# Designing a minibinder against YebG

The target was the bacterial protein YebG.

Target sequence: MAVIVKYVVVRDGVEKMTFTTKKEADAYDKMLDIAENLNGFIGASGLELSDETLEGLSMYLAENRDQVSAILKGASPRPKAEEPAVEAPEKPAKKAASAKTPRATKKKA

Starting binder: GNEYIIELSKNAKIIITDEEIIIIHKGIKYIIDLEPGKTYTIYIYEDKEKYEVGFLLYKDDKLAERIGYKESYKYPRQKIEIEVENN

Modelled complex:
Amino acid sequence: MAVIVKYVVVRDGVEKMTFTTKKEADAYDKMLDIAENLNGFIGASGLELSDETLEGLSMYLAENRDQVSAILKGASPRPKAEEPAVEAPEKPAKKAASAKTPRATKKKA
Amino acid sequence: GNEYIIELSKNAKIIITDEEIIIIHKGIKYIIDLEPGKTYTIYIYEDKEKYEVGFLLYKDDKLAERIGYKESYKYPRQKIEIEVENN
């Protein structure tokens, strides 16, 4: 018997995006969290921004947060296409090698 | 067969196999047997202030399990859809 697994990111009851891997869903979920935090931060600026502009700006910054971080540290903004292979050193993800097996007895469909 | 392991926190983990869904929540293991041709949906709720996770599990469109869920959780953060092939 085979299963098909889909991961859906949701906000305020609305399905935002569907992915086939948890890693992609988590990355998008995190980007949305950052956008939400930026929305609140910029909204407190005292600038008169429409909700549309505030949301769009927050999303843009969240989507490009690596470049934004570099800018905040004093780097000049540069096109991303210049660096072909960030050999992201794959930090070993902590795999839950869980040794504990608490028994759970509830099973009902 | 594939095995899907989803770790949500120290106290919340989901394991999906060809035959079952296992949810481990605060040391308690919940096992849901998969039926061919059914779709299972796990809604995942988080309270970031209390570092808590809760679940609602549906079999097709009927609620089958409520695990650590509180009504104060308004909206899920993610959902996982599991479609089981027919035999």

Every structure here is a computer model, and every binding outcome is a prediction drawn from such models, not a measurement.

## The binder's first strands and the Tyr75 loop

The first candidate had valine in place of Ile6, which touched the target's Tyr7 and Lys22, and phenylalanine in place of Lys59, which had no steady target contact. Scoring placed it about level with its parent, the starting design, and neither mutation was kept. The shorter valine reached only Lys22, while Phe59 stayed out of the interface.

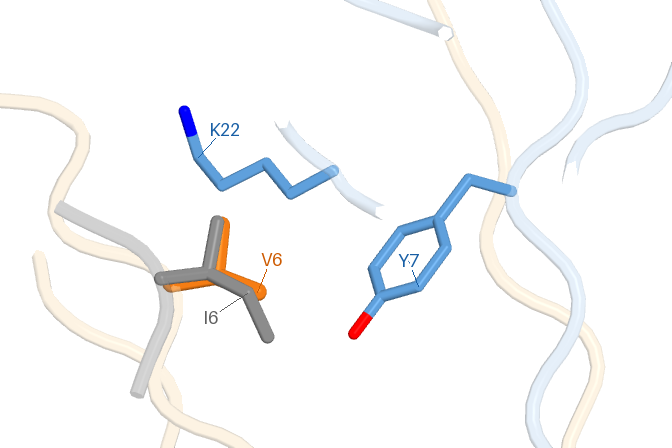
Valine in place of Ile6 near Tyr7 and Lys22, with the old side chain gray, the new one orange and target residues blue. Only one of the repeated predictions is pictured each time, with dashes for its possible hydrogen bonds; the discussion ignores those that don't recur across predictions.

Next came isoleucine in place of Ala64, away from the interface, and asparagine in place of Tyr75, which lay against the target's Asp12–Gly13 loop. Predicted binding went up, and this became the parent. Ile64 made no steady target contact, and Asn75 touched only Asp12. The binder's Gln78 gained a hydrogen bond to the target's Lys22, and Lys79 replaced Pro76 against the target's Val10. A smaller loop residue may have let the neighboring strand settle, though neither mutation was tested alone.

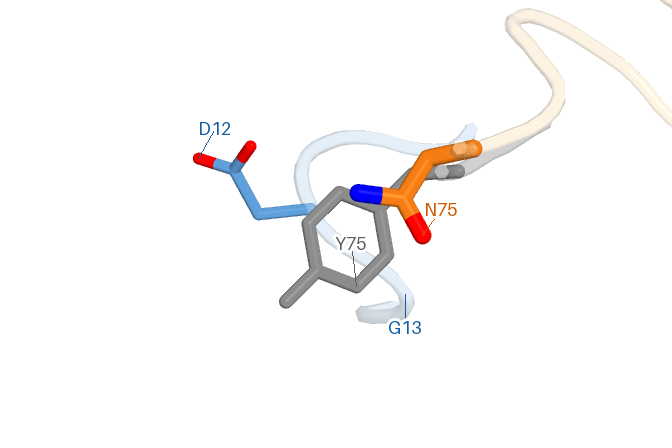
Asparagine in place of Tyr75, with the target's Asp12 and Gly13.

Phenylalanine in place of Ile6 was paired with tryptophan in place of Asp18, which touched the target's Met1. With both, recognition was predicted to deteriorate sharply. Phe6 kept isoleucine's partners, but Trp18 left Met1 and only grazed the target's Val3. Either bulky ring could have been responsible.

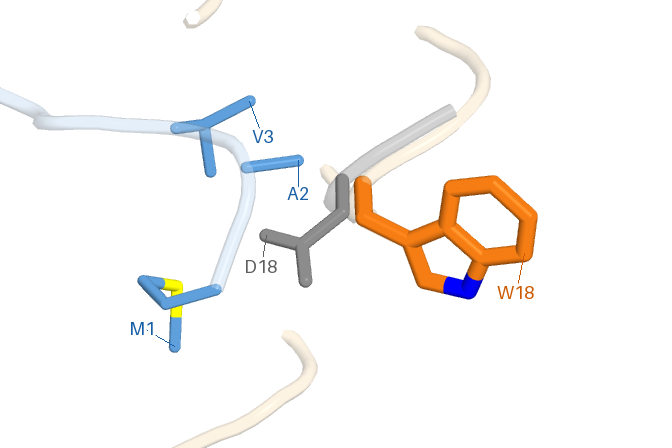
Tryptophan in place of Asp18, with the target's Met1, Ala2 and Val3.

## The pairing strand and its neighbors

Aspartate was tried in place of Arg77. This arginine made a backbone hydrogen bond to the target's Val10 and salt bridges to Asp29 and Asp33, despite sitting near the target's like-charged Arg11. If tested, the candidate would be expected to come out far behind the parent. Asp77 merely brushed Val10, the binder shifted, and its Lys48 also lost a salt bridge to Asp33. The acidic patch probably repelled the new negative charge.

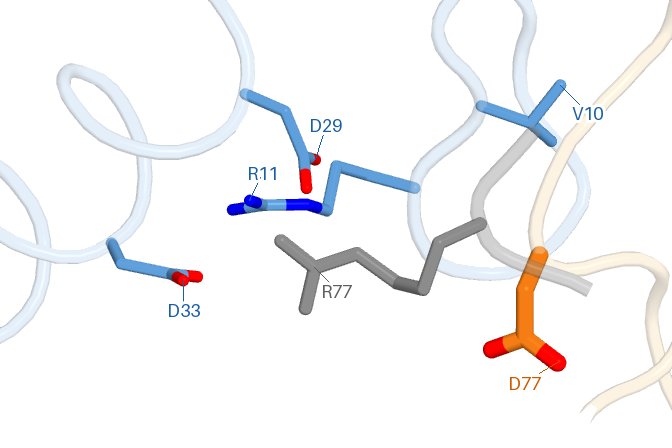
Aspartate in place of Arg77, with the target's Val10, Arg11, Asp29 and Asp33.

Arginine in place of Glu81 came with isoleucine in place of Val84. Glu81 paired through its backbone with the target's Lys6, touched Val8 and lay near Glu15, while Val84 met the target's Met1 and Val3. Scoring put the candidate below the parent. Arg81 gained a salt bridge to Glu15 but brought positive charge near Lys6, and Ile84 kept valine's contacts. The binder's Tyr4 moved off the target's Val5 and Ile6 lost both partners, so disturbed packing may have outweighed the new bridge.

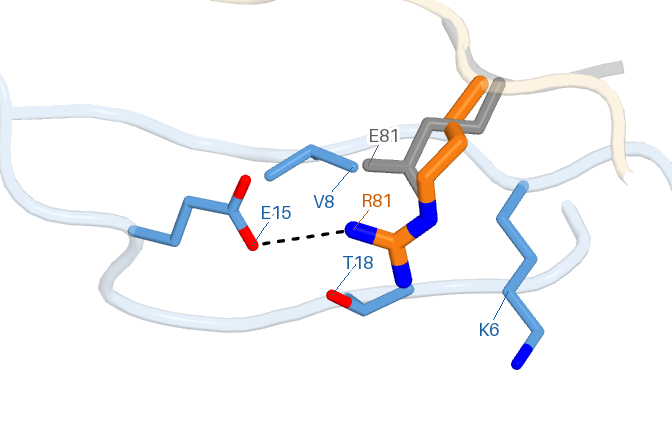
Arginine in place of Glu81, with the target's Lys6, Val8, Glu15 and Thr18.

Threonine then went in place of Ile16, which rested on the target's Val5. Predicted binding fell steeply, and the model could not place the binder with confidence. A smaller, polar side chain may have weakened either this hydrophobic contact or the binder's own sheet.

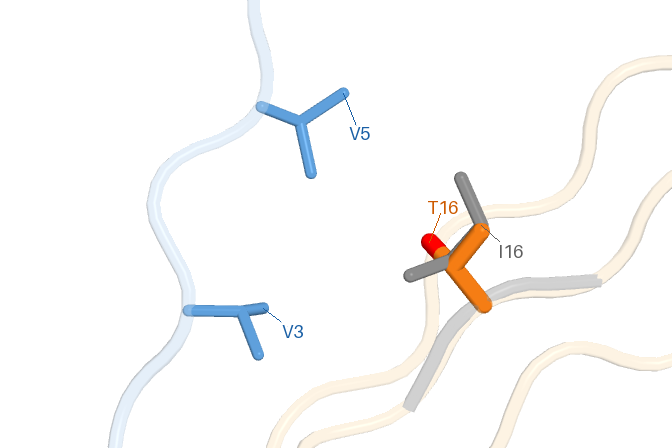
Threonine in place of Ile16, laid onto the parent's pose, with the target's Val3 and Val5.

Proline in place of Lys48 changed a loop residue that formed a salt bridge with the target's Asp33. Recognition was predicted to continue much as before, and the parent stayed. Pro48 made no steady target contact. The bridge seemed dispensable, perhaps because Arg77 also engaged Asp33.

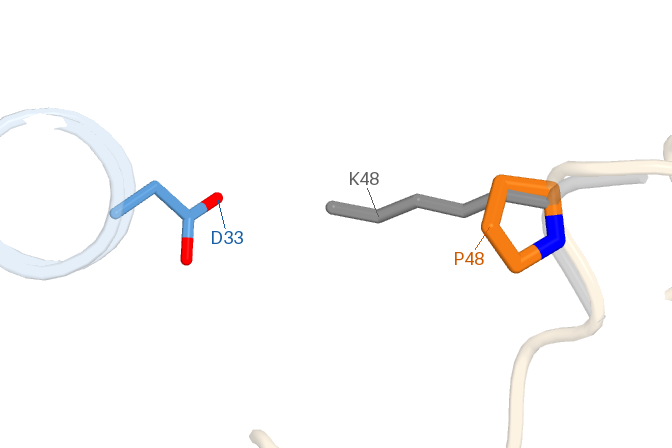
Proline in place of Lys48, with the target's Asp33.

Another candidate carried asparagine in place of Arg77, the partner of the target's Val10, Asp29 and Asp33. It was expected to finish far behind the parent. Asn77 lost the salt bridges and the backbone bond, and neighboring Gln78 lost its hydrogen bond to Asp29. Even without a negative charge, this short side chain apparently left the end of the strand poorly anchored.

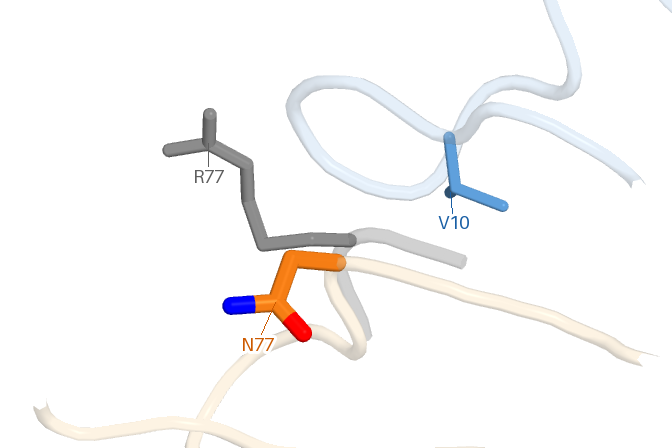
Asparagine in place of Arg77, with the parent laid onto the new pose and the target's Val10 drawn.

Isoleucine was tried in place of Lys79, which bonded to the backbone of the target's Val8, touched Val8 and Val10, and formed a salt bridge with Glu15. Scoring ranked it below the parent. Ile79 kept everything except the interaction with Glu15. Lysine probably suited this spot because its carbon chain covered the valines while its charged tip reached the glutamate.

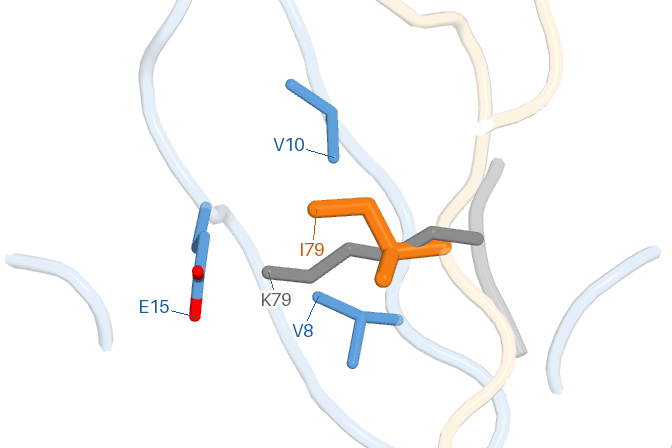
Isoleucine in place of Lys79, with the target's Val8, Val10 and Glu15.

## Around the edges of the interface

Glycine went in place of Asn86, a tail residue with no steady target contact. Predicted binding stayed about where it was, and the mutation was dropped. Gly86 was equally uninvolved, which likely explains the indifference.

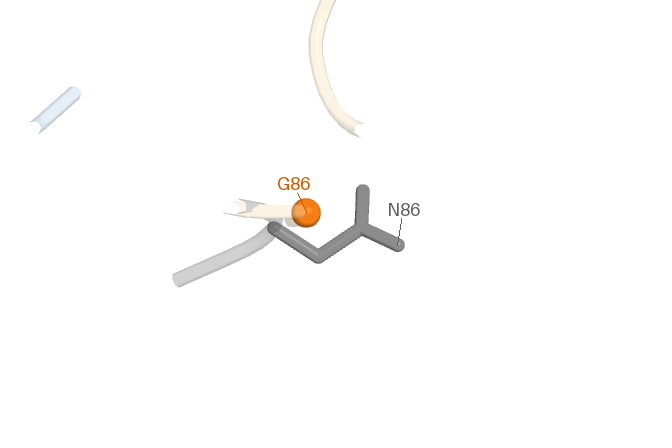
Glycine in place of Asn86, with the parent laid onto the new pose and no target residue close enough to draw.

Leucine in place of Ile44 altered a strand position that also lacked steady target contact. Recognition was predicted to improve, and this candidate became the parent. Leu44 only just reached the target's Lys22. So faint a contact hardly explains the gain, which might instead reflect packing within the binder.

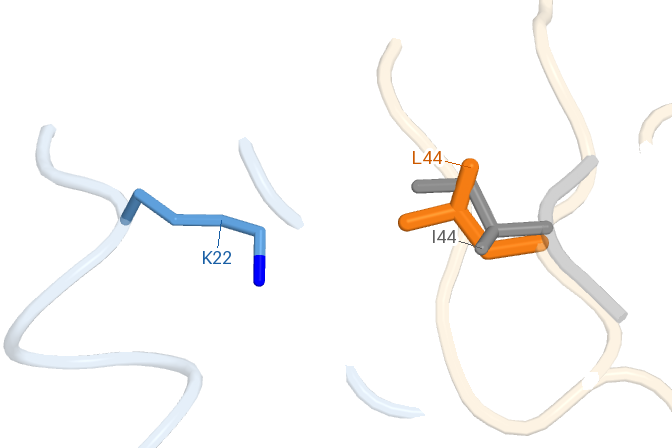
Leucine in place of Ile44, with the target's Lys22.

## Along the strand from the acidic patch

Alanine was put in place of Arg77, which still bridged the target's Asp29 and Asp33. If tested, it would be expected to trail the parent. Ala77 lost both bridges but held the backbone bond to Val10. That may explain why the predicted cost was milder than with aspartate or asparagine, although those were tried on the previous parent.

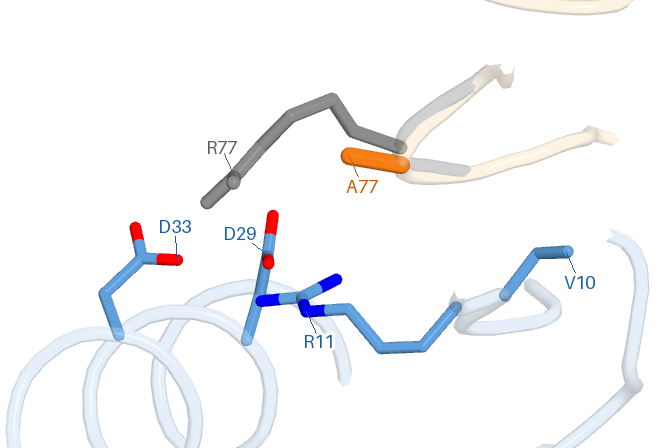
Alanine in place of Arg77, with the target's Val10, Arg11, Asp29 and Asp33.

Tyrosine in place of Leu44, which grazed the target's Lys22, accompanied serine in place of Glu85, which touched the target's Ala2 and paired with its backbone. Scoring set this candidate below the parent. Tyr44 still only grazed Lys22, and Ser85 added a hydrogen bond to Ala2. Elsewhere, the binder's Gln78 lost its bond to Lys22 and Lys48 its salt bridge. The larger ring may have nudged its neighbors, but the two mutations could not be separated.

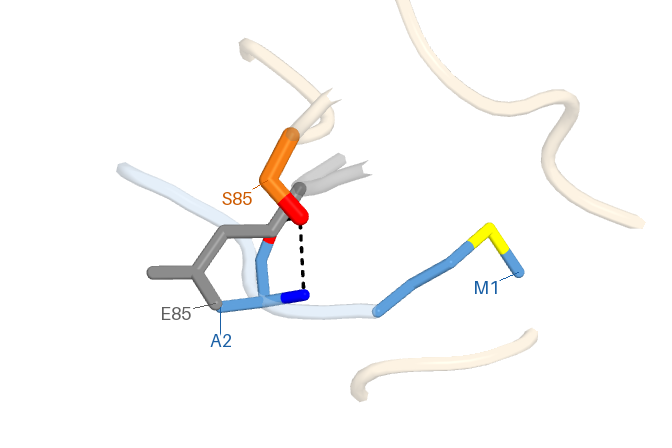
Serine in place of Glu85, with the target's Met1 and Ala2.

Tyrosine returned in place of Asn75, beside the target's Asp12, along with lysine in place of Gln78. The glutamine touched the target's Val9 and hydrogen-bonded to Lys22, Asp26 and Asp29. Predicted binding dropped a long way. Tyr75 regained Gly13, and Lys78 formed salt bridges with both aspartates but left Val9 and Lys22. Glutamine can both donate and accept hydrogen bonds, so it may suit this mixed-charge site better, though undoing the earlier change at 75 could also have hurt.

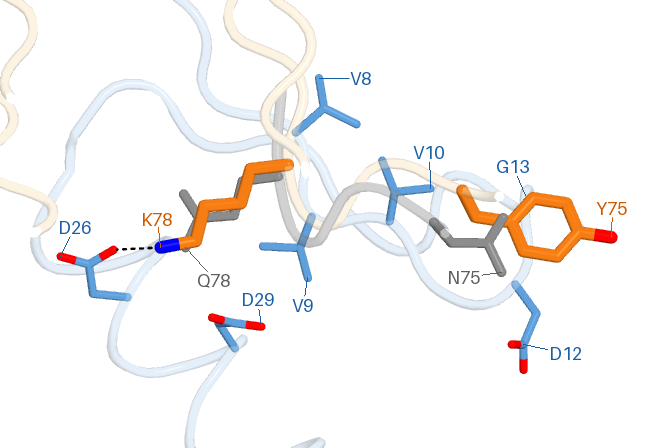
Lysine in place of Gln78 and tyrosine in place of Asn75, with the target's Val8, Val9, Val10, Asp12, Gly13, Asp26 and Asp29.

Glutamine in place of Asn75, the contact for the target's Asp12, was combined with glycine in place of Ile80, which leaned on the target's Tyr7. Recognition was predicted to worsen greatly. Gln75 only skimmed Gly13, Gly80 scarcely met Lys6 and Tyr7, and the binder's Ile6 and Ile16 lost their usual partners. Glycine probably left a hollow and loosened the strand, although Gln75 may have contributed.

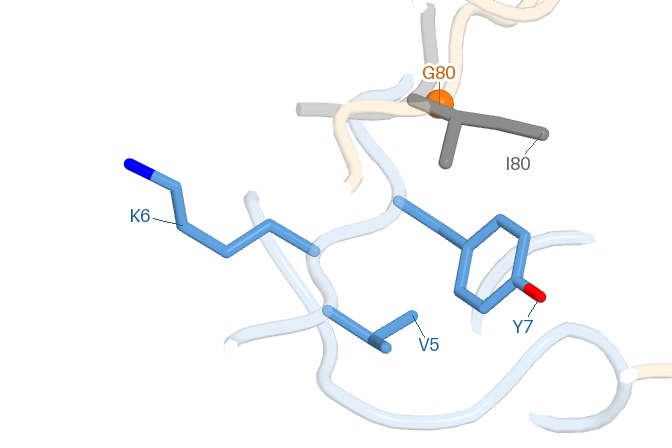
Glycine in place of Ile80, with the target's Val5, Lys6 and Tyr7.

Phenylalanine was tried in place of Glu83, which paired with the backbone of the target's Ile4 and formed a salt bridge with Lys6. It was expected to come out roughly even with the parent and was not kept. Phe83 preserved the backbone bond and lay against Ile4 and Lys6, plausibly trading charge attraction for comparable packing.

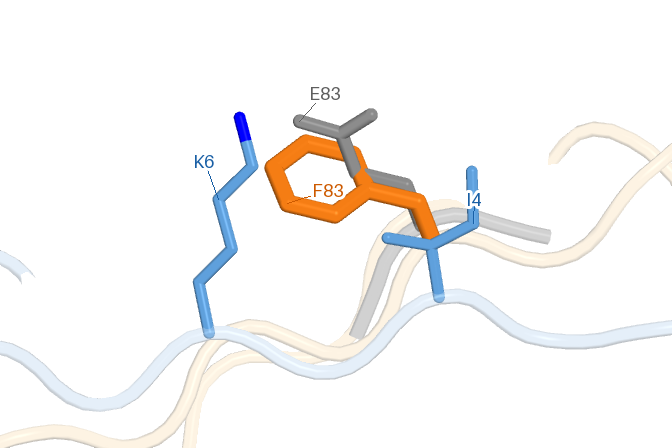
Phenylalanine in place of Glu83, with the target's Ile4 and Lys6.

Tryptophan in place of Ile6, which touched the target's Tyr7 and Lys22, came with lysine in place of Arg77, the partner of Asp29 and Asp33. Scoring left this candidate far below the parent. Lys77 kept both salt bridges and the backbone bond, whereas Trp6 lost Tyr7, and the binder's Gln78, Lys79 and Glu81 each shed a contact. Crowding by tryptophan was a plausible cause, but lysine was never tested alone.

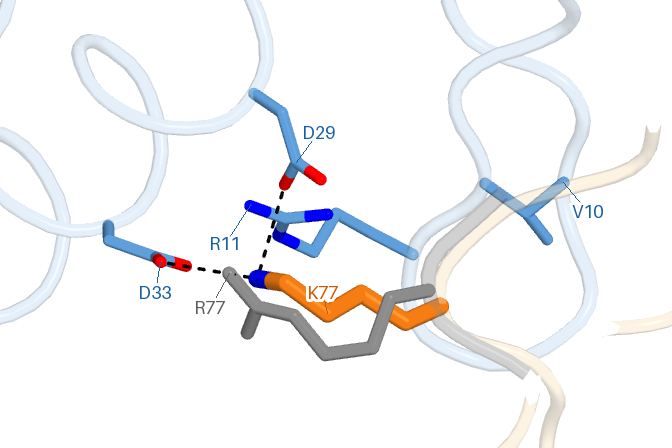
Lysine in place of Arg77, with the target's Val10, Arg11, Asp29 and Asp33.

## The whole interface

The best design had isoleucine in place of Ala64, asparagine in place of Tyr75 and leucine in place of Ile44. It was predicted to bind far better than the starting design, with a confidently modeled interface.

Final binder: GNEYIIELSKNAKIIITDEEIIIIHKGIKYIIDLEPGKTYTIYLYEDKEKYEVGFLLYKDDKLIERIGYKESYKNPRQKIEIEVENN

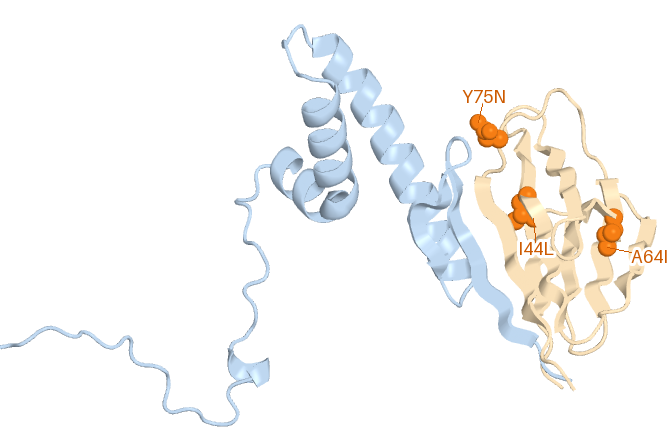
The final complex, with the target pale blue, the binder pale orange and the mutated side chains as orange spheres.

Against YebG, the predictions favored a binder strand, residues 77 to 85, paired through its backbone with the target's Val10 to Ala2. Its preferred side chains were arginine at 77 for the target's Asp29 and Asp33, glutamine at 78 for Lys22, Asp26 and Asp29, and lysine at 79 for Val8, Val10 and Glu15. Medium-sized hydrophobic residues at binder positions 6, 16, 80, 82 and 84 covered the target's Val3, Val5 and Tyr7. Leucine was favored at 44, as was Asn75 together with Ile64, while positions 48, 83 and 86 tolerated the changes tried.

The predictions argued against short or acidic residues at 77, threonine at 16 and losing the charge at 79. From paired mutations, and so less certainly, they also discouraged large rings at 6, 18 or 44, lysine at 78 and glycine at 80. New salt bridges did not rescue candidates that lost existing packing.